User: The target is ATP synthase subunit delta from Mesorhizobium japonicum, possibly one domain of it, and the binder is a nanobody. Target sequence: MAQSSSPISGVAERYAGSLFELALQANSVAKVESDLNSFEAMLAGSSDLTRLINSPVFSGEEQAKAIAAIADKAGITGLTGNFLRVVARNRRLFAVPGMIKAFRQIAAEHRGETAAEVTSAHELTAAQQTELKAALKSVAGKDVAISVTVDPSLLGGLVVKIGSRQIDTSLKTKLNSLKLALKEVG
Starting nanobody sequence: QVQLVESGGGLVQPGGSLRLSCAASGFSIRDYTMGWYRQAPGKQRELVARFVDGIGESYADSVKGRFTISGDNAKNTVYLQMNSLKPEDTAVYYCNASRYGSGGLGIRYHYWGQGTQVTVSS

Structure prediction before any mutation:
């Protein structure tokens, strides 16, 4: 089994995640992947494009206009084209290579993961997220796609539902440890 | 903190229209995937539409061509324009905000509103 440890920045994951959610509902994940691969190839083949996305001398508006023209010429339209324009407007074009990697990772995990639904009173800290992911992976034997509903009315703790609705003793032990950590923070 | 407040539901005749609003506070709708879900009695909650500012929208097949999701960043509000309503559109409609967490772990967070009732009947 490949041990992927490539870091994904929080900014890159946020942008790639929003794009993925739209693409998934629109049944266009493959098209978006293809468009992103094309853009990545353009970056590899063009020092001018690389300078455009990395240089602080361009305004966000200038970058957005340039990227829109480049995307149109390359046939990158729809969700992917709009994505590139938004990233430019927000002055994040430098992070596009990382966003492409994040999109690929999210898409690959989605295709190969078991779903888990979690309800928590608060967003988890980075340490708690790592611990939860590890605990669920350990029980499931593979990566788990985790969706957390934040419900402030939850009186302490964590509610976990895996697709089969089965919770065994080892999962309870690991989740109880996480519940103590959540209580300590909150 | 994060709050989503839906409004605009009501009773309407088949073929009629309604516009739902979702006022968001505690975050900017520009930073989240905004969505509308619905749940009829005895049925599972289903995704109706998603919106990401500046990127686009997507819709469930059952509502394509009839419903339009949109956002107003100045009011921090997301809308669902529902046209050509049918009895099967009767449900509680929920606003949702979601995003992936920072940390590279693929964890997705959801926030829900309390819902607004839409009833389509003669």
């Amino acid at each position: 089994m490949a041990q992927s440890s490539s870091p994904i920045s929080g900014v890159a994951e946020r942008y790639a995640g929003s794009l993925f959610e739209l693409a998934l509902q629109a049944n266009s994940v493959a098209k978006v992947e293809s468009d992103l691969n094309s853009f990545e190839a353009m970056l590899a083949g063009s020092s001018d494009l690389t300078r455009l996305i990395n240089s602080p001398v361009f305004s966000g508006e200038e970058q957005a206009k340039a990227i829109a023209a480049i995307a149109d010429k390359a046939g990158i339209t729809g969700l992917t084209g709009n994505f590139l324009r938004v990233v430019a407007r927000n002055r994040r074009l430098f992070a596009v290579p990382g966003m492409i990697k994040a999109f690929r990772q999210i898409a690959a995990e989605h295709r190969g993961e078991t779903a888990a639904e979690v309800t928590s009173a608060h967003e988890l800290t980075a340490a708690q997220q790592t611990e939860l992911k590890a605990a669920l992976k350990s029980v499931a034997g593979k990566d788990v796609a985790i969706s957390v509903t934040v419900d402030p009315s939850l009186l302490g703790g964590l509610v976990v539902k895996i697709g089969s609705r089965q919770i065994d003793t080892s999962l309870k032990t690991k989740l109880n440890s996480l519940k103590l950590a959540l209580k300590e923070v909150g | 903190q994060v709050q989503l407040v839906e409004s605009g539901g009501g009773l309407v005749q088949p073929g009629g229209s309604l516009r739902l609003s979702c006022a968001a506070s505690g975050f900017s709708i520009r930073d989240y995937t905004m969505g509308w879900y619905r749940q009829a009695p005895g049925k599972q909650r289903e995704l109706v539409a998603r919106f990401v500012d500046g990127i686009g929208e997507s819709y469930a097949d059952s509502v394509k061509g009839r419903f339009t999701i949109s956002g107003d960043n100045a009011k921090n509000t997301v809308y669902l324009q529902m046209n050509s309503l049918k009895p099967e559109d009767t449900a509680v409609y929920y606003c949702n905000a979601s995003r992936y967490g920072s940390g590279g772990l693929g964890i997705r967070y959801h926030y829900w509103g309390q819902g607004t009732q839409v009833t389509v009947s003669s």
Where do the two meet?

Reply: On the target, the site combines helix residues (E13 to Q25, then N82, F83, V86 and I106), the strand I146 to V150, and the E123 loop. The nanobody's CDR1 and CDR2 lie mostly along the first helix: its D31 forms a salt bridge with the target's R14, and its I55 packs on L22, F83 and V86. Its long CDR3 covers the rest, with R108 and H110 pairing backbone to backbone with the target's strand. Residues are numbered sequentially along each chain, not by an antibody scheme. Both the complexes and the binding outcomes are computed from models, not measured.

User: The first candidate is S58A, in CDR2. The binder's S58 hydrogen-bonds to the target's Q25 and packs on Q25 and A26. What happens?

Reply: The predicted effect is strongly positive, and A58 enters the incumbent. It keeps the packing on Q25 and A26 but gives up the hydrogen bond. Probably a small apolar side chain suits the space beside A26 better than a hydroxyl.

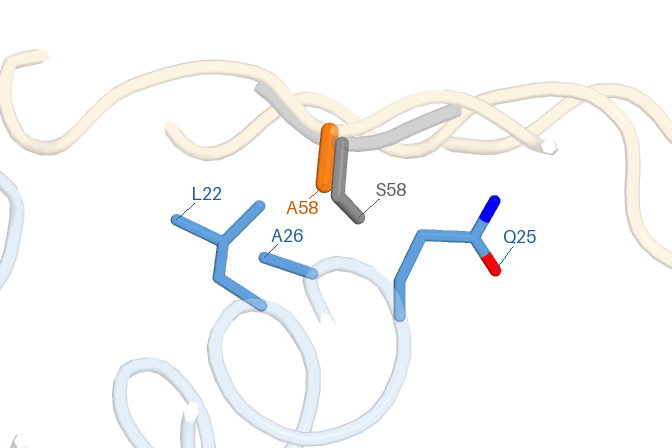
S58A, with the old side chain in gray, the new one in orange and the target's L22, Q25 and A26 in blue. Dashes in these pictures mark polar contacts in a single prediction; the description keeps to bonds found in a majority of the models.

User: Next, Y100T in CDR3. The binder's Y100 packs on the target's E13, G17, E21 and I106.

Reply: Predicted binding is much weaker, so Y100 stays. T100 only grazes G17, and R50 also loses its hydrogen bond to E21's backbone. The likely reason is size: threonine is too small to replace the ring's packing.

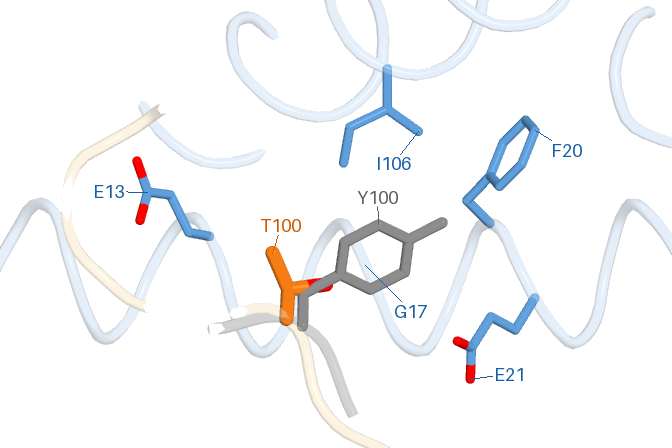
Y100T beside the target's E13, G17, F20, E21 and I106.

User: Now a pair, G104Y with L105D. The backbones of the binder's G104 and L105 hydrogen-bond to the target's E13 and K133, and L105 packs on Q129 and T130.

Reply: The predicted effect is strongly negative, and the incumbent is unchanged. The model cannot place either new residue reliably, so the contacts give no explanation, and the two substitutions cannot be separated.

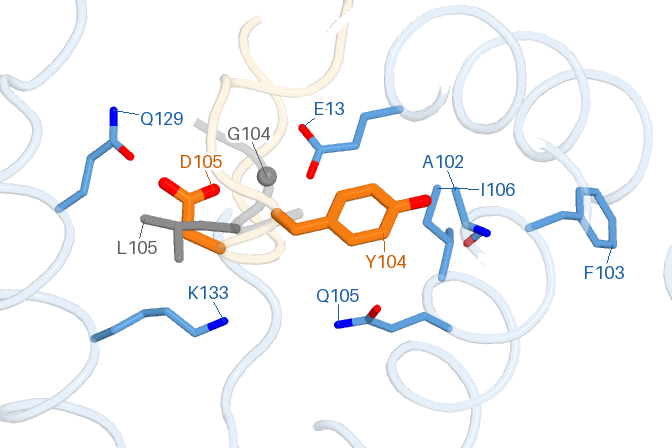
G104Y and L105D near the target's E13, A102, F103, Q105, I106, Q129 and K133.

User: The next candidate joins A58D to G106Y. A58 packs on the target's Q25 and A26, while G106 offers a backbone hydrogen bond to E13.

Reply: It falls far behind the incumbent in predicted binding and is dropped. Y106 actually gains packing, on E13, A102, Q105, I106 and E109. D58 keeps Q25 but loses A26, and a charge beside that alanine may be costly, though the pair shares the result.

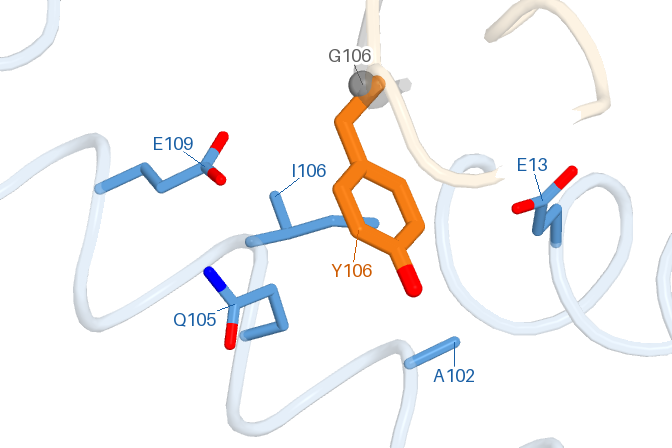
G106Y among the target's E13, A102, Q105, I106 and E109.

User: What about G104L with Y109H? G104 still has its backbone bond to the target's E13; Y109 packs on E123 and V148 and hydrogen-bonds to Q129.

Reply: Predicted binding is again much weaker, and neither is kept. H109 holds its packing and swaps the Q129 bond for one to L124's backbone. L104 hardly meets E13 or Q105, and the backbone bond to E13 is gone, which may be part of the cost.

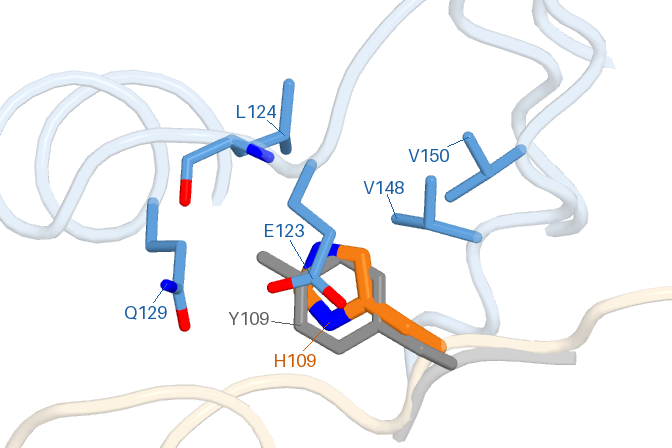
Y109H near the target's E123, L124, Q129, V148 and V150.

User: Then T33Y with R99Q. The binder's T33 hydrogen-bonds to and packs on the target's E21, and R99 forms a salt bridge with E123.

Reply: The predicted effect is negative, and large; the incumbent stands. Neither new side chain is placed with confidence, so its contacts are unknown. Glutamine has no charge to pair with E123, which may contribute, but the two substitutions remain entangled.

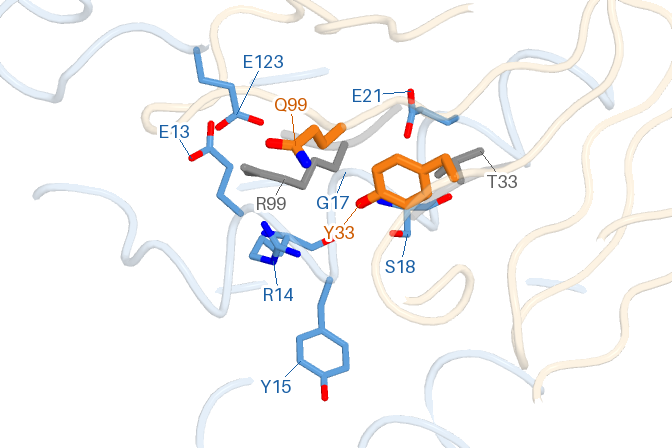
T33Y and R99Q laid onto the earlier design's pose, with the target's E13, R14, Y15, G17, S18, E21 and E123.

User: T33N tests that CDR1 position alone, where T33 contacts the target's E21.

Reply: Predicted binding is essentially unchanged, so T33 remains. N33 hydrogen-bonds to and packs on both S18 and E21. Meanwhile, R50 loses its bond to E21's backbone and V52 its packing on S18, so gains and losses may cancel.

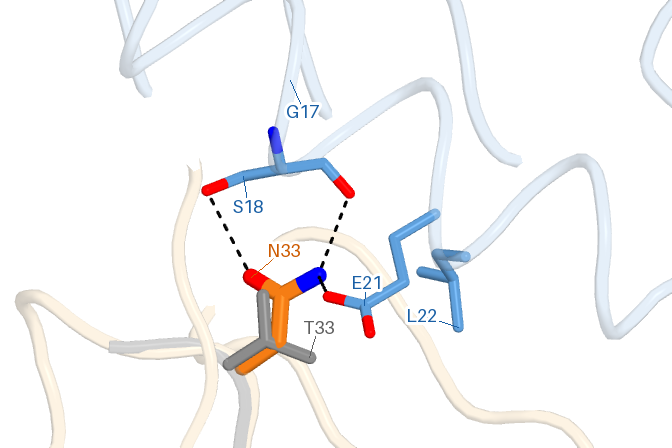
T33N beside the target's G17, S18, E21 and L22.

User: The next pair is R50Y and Y111N. R50 packs on the target's E21 and bonds to its backbone; Y111 packs on E123 and V150 and hydrogen-bonds to E123.

Reply: Predicted binding is weaker, and both are set aside. Y50 packs on E21 and Q25, but N111 just brushes V150 and no longer reaches E123. Asparagine's smaller side chain plausibly matters, although R50Y may share the blame.

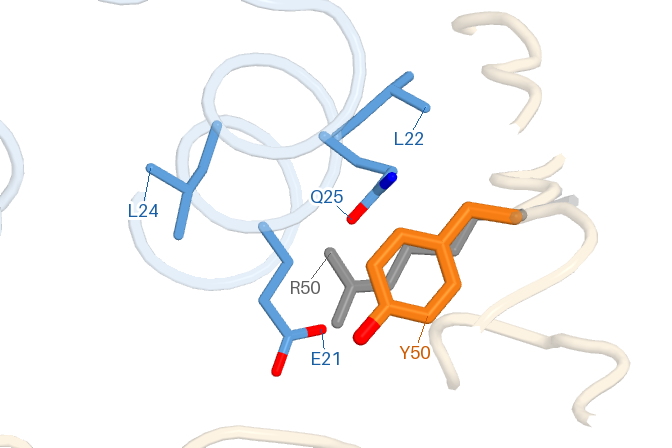
R50Y near the target's E21, L22, L24 and Q25.

User: Consider S98I with L105Y, both in CDR3. S98 hydrogen-bonds to the target's E21; L105 packs on Q129 and T130, with a backbone bond to K133.

Reply: The predicted effect is positive, so I98 and Y105 join A58 in the incumbent. I98 packs on E21, while Y105 packs on K133 and keeps the backbone bond. Y100 also gains a hydrogen bond to E21. The larger side chains may simply offer more contact, but the gain belongs to the pair.

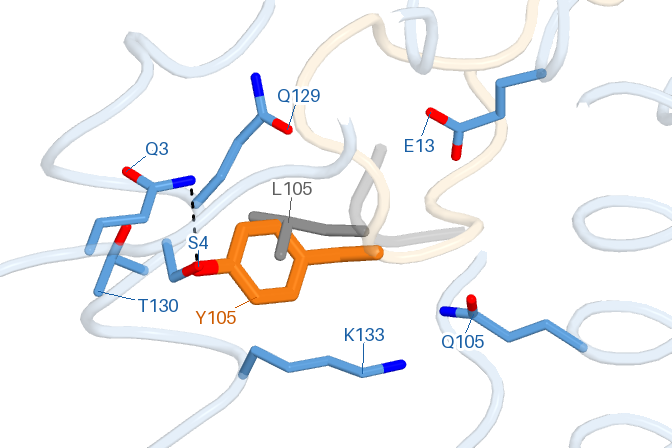
L105Y near the target's Q3, S4, E13, Q105, Q129, T130 and K133.

User: From there, G54L with Y100H. G54 only skims the target's N82 and V86; Y100 packs on E13, G17, E21 and I106 and hydrogen-bonds to E21.

Reply: Predicted binding drops sharply, and the incumbent holds. L54 gains packing on V86. H100 keeps the E21 bond and most of the packing but loses E13. Histidine's smaller, more polar ring may fill this spot less well, though G54L could also contribute.

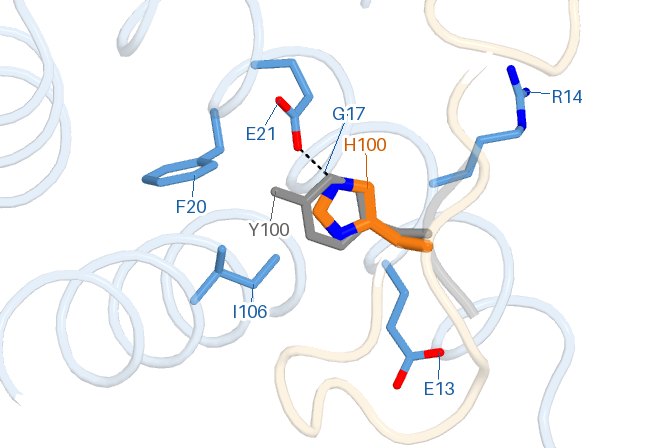
Y100H among the target's E13, R14, G17, F20, E21 and I106.

User: How about G106L with H110Q? G106 has a backbone bond to the target's E13, and H110 pairs through its backbone with V148 and V150.

Reply: Predicted binding is stronger, and L106 and Q110 are carried forward. L106 packs on E13, Q105 and I106. Q110 keeps the strand pairing and adds a hydrogen bond to T149. R50 also now forms a salt bridge with E21. Apolar contact at 106 and polar contact at 110 are plausible contributors, but they were not tested separately.

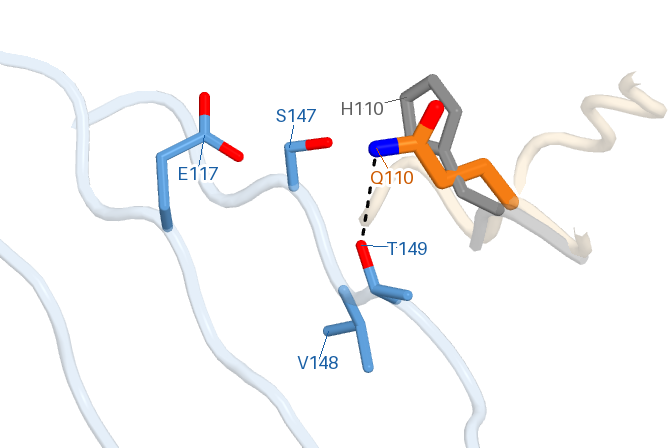
H110Q along the target's E117, S147, V148 and T149.

User: V52I is a single substitution in CDR2. V52 packs on the target's S18 and L22.

Reply: The predicted effect is strongly negative, so V52 stays. I52 touches the same two residues, so its own contacts do not explain the drop. Elsewhere, the salt bridge between R50 and E21 disappears; the slightly bulkier side chain may be crowding its surroundings.

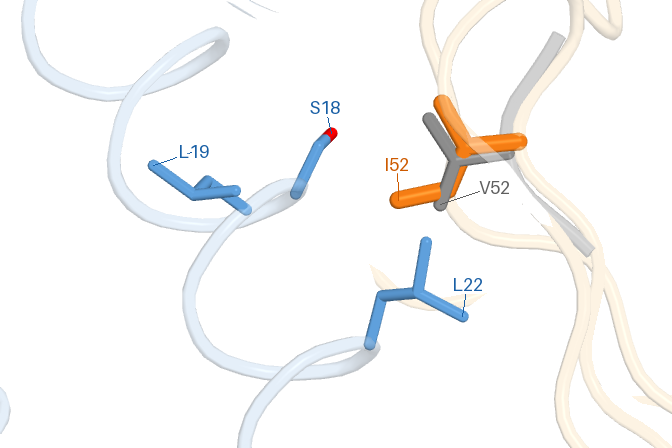
V52I beside the target's S18, L19 and L22.

User: Next, G104A with R108Y. G104 makes its backbone bond to the target's E13. R108 forms a salt bridge with E21, hydrogen-bonds to S147, and pairs through its backbone with I146 and V148.

Reply: This candidate is predicted to bind much more weakly and goes no further. Y108 keeps the backbone pairing and packs on S147, but A104 barely meets Q105 and loses the bond to E13. Tyrosine cannot replace arginine's charge opposite E21, a likely cost, though G104A is also involved.

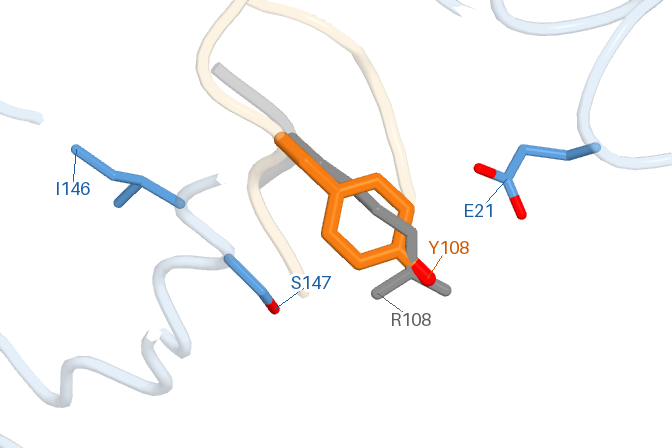
R108Y near the target's E21, I146 and S147.

User: Y105S is tried alone. Y105 now packs on the target's Q129, T130 and K133 and hydrogen-bonds to T130.

Reply: Predicted binding barely moves, and Y105 is retained. S105 keeps only a backbone bond to K133. Perhaps the tyrosine's side-chain contacts add little here.

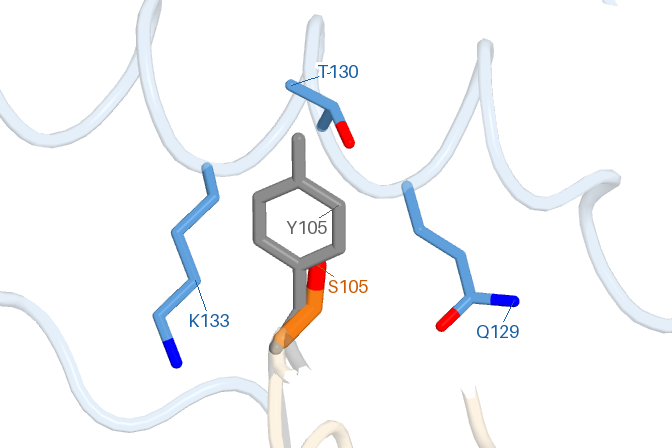
Y105S near the target's Q129, T130 and K133.

User: Then D31E with R50Y. D31 forms a salt bridge with the target's R14, and R50 forms one with E21.

Reply: The predicted effect is negative and large; both originals remain. E31 scarcely touches R14 or S18, and Y50 packs only on Q25. Losing both charge pairs is a reasonable explanation, but the shares cannot be divided.

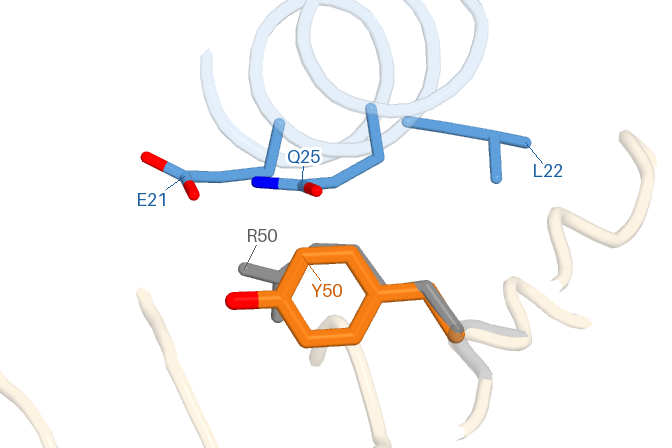
R50Y beside the target's E21, L22 and Q25.

User: And D53W with Y105R? D53 barely reaches the target's V86, while Y105 touches Q129, T130 and K133.

Reply: There is no real change in predicted binding, and the incumbent continues. W53 comes no closer to V86 than D53 did. R105 packs on A126 and Q129, bonds to T130, and makes backbone bonds to E13 and K133. These contacts may merely replace the old ones.

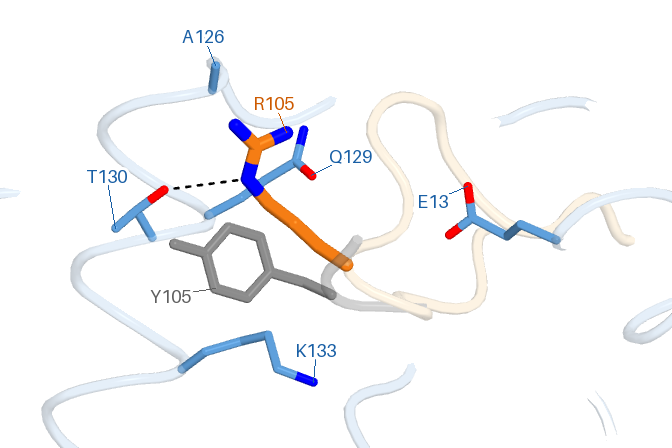
Y105R near the target's E13, A126, Q129, T130 and K133.

User: Y105G removes that side chain altogether, along with its contacts to the target's Q129, T130 and K133.

Reply: The prediction is again level, so Y105 stays. G105 retains a backbone bond to K133, which suggests that position 105 does not depend on its side chain.

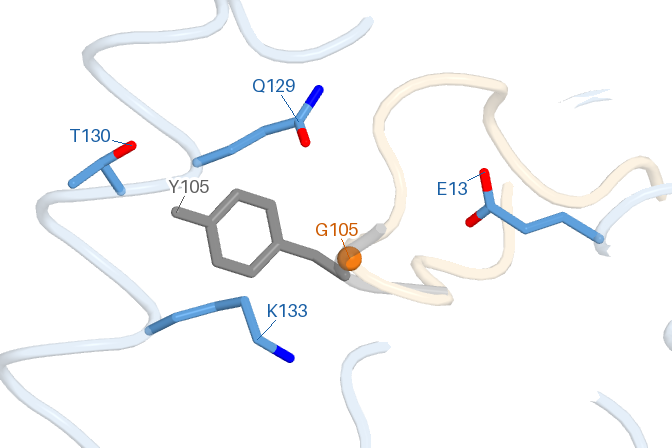
Y105G near the target's E13, Q129, T130 and K133.

User: Finally, G54A with R99I. G54 skims the target's N82 and V86; R99 forms a salt bridge with E123.

Reply: Predicted binding is weaker, and neither is adopted. A54 packs on V86, and I99 moves to P7, S9 and R14. The salt bridge to E123 and G104's backbone bond to E13 are both lost. Isoleucine cannot pair with E123's charge, a likely part of the cost, although G54A came with it.

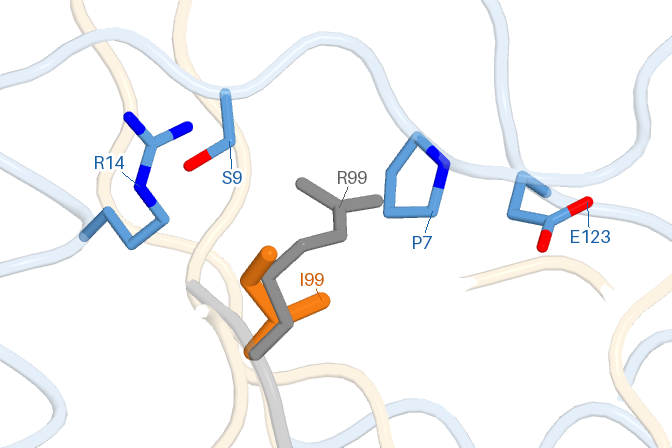
R99I near the target's P7, S9, R14 and E123.

User: Which design finishes as the best?

Reply: It is the incumbent carrying S58A, S98I, L105Y, G106L and H110Q. Its predicted binding is much stronger than the starting design's, and its modelled interface is confident. Whether it truly binds is unknown. Final sequence: QVQLVESGGGLVQPGGSLRLSCAASGFSIRDYTMGWYRQAPGKQRELVARFVDGIGEAYADSVKGRFTISGDNAKNTVYLQMNSLKPEDTAVYYCNAIRYGSGGYLIRYQYWGQGTQVTVSS

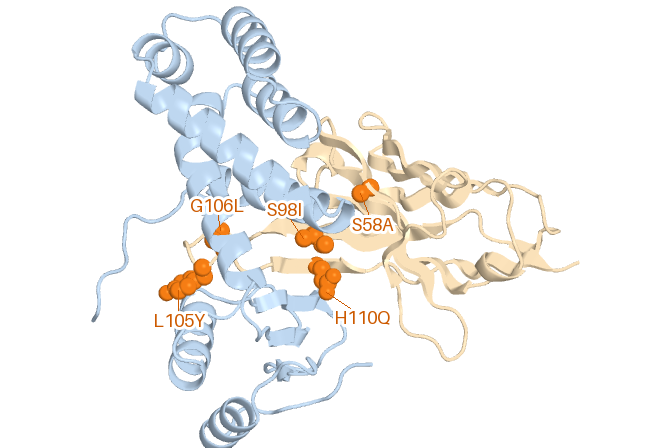
The whole final complex, with the target in pale blue, the binder in pale orange and the side chains that differ from the start as orange spheres.

User: So what does this target want from a binder?

Reply: Along its first helix, the predictions favor a small apolar residue at binder position 58, beside Q25 and A26, and valine rather than isoleucine at 52. Position 100 wants tyrosine, packed against G17, E21 and I106: threonine alone costs a great deal, and histidine fares badly in a pair.

Charge appears to matter too. D31 faces R14, R50 and R108 face E21, and R99 faces E123. Every candidate that replaces one of these is predicted to be weaker, but always alongside a second substitution, so each residue's own share is uncertain.

In CDR3, G104 is best left alone: tyrosine, leucine and alanine all accompany large losses, again only in pairs. Isoleucine at 98, leucine at 106 and glutamine at 110 belong to favorable pairs, whereas tyrosine at 106 appears in an unfavorable one. The backbone pairing with I146, V148 and V150 is worth preserving.

Some positions are forgiving. Threonine and asparagine are equivalent at 33, and serine or glycine at 105 matches tyrosine. The predictions therefore favor spending effort on the helix and the charged contacts, and avoiding extra bulk at 52, a charge at 58 or a shrunken side chain at 100.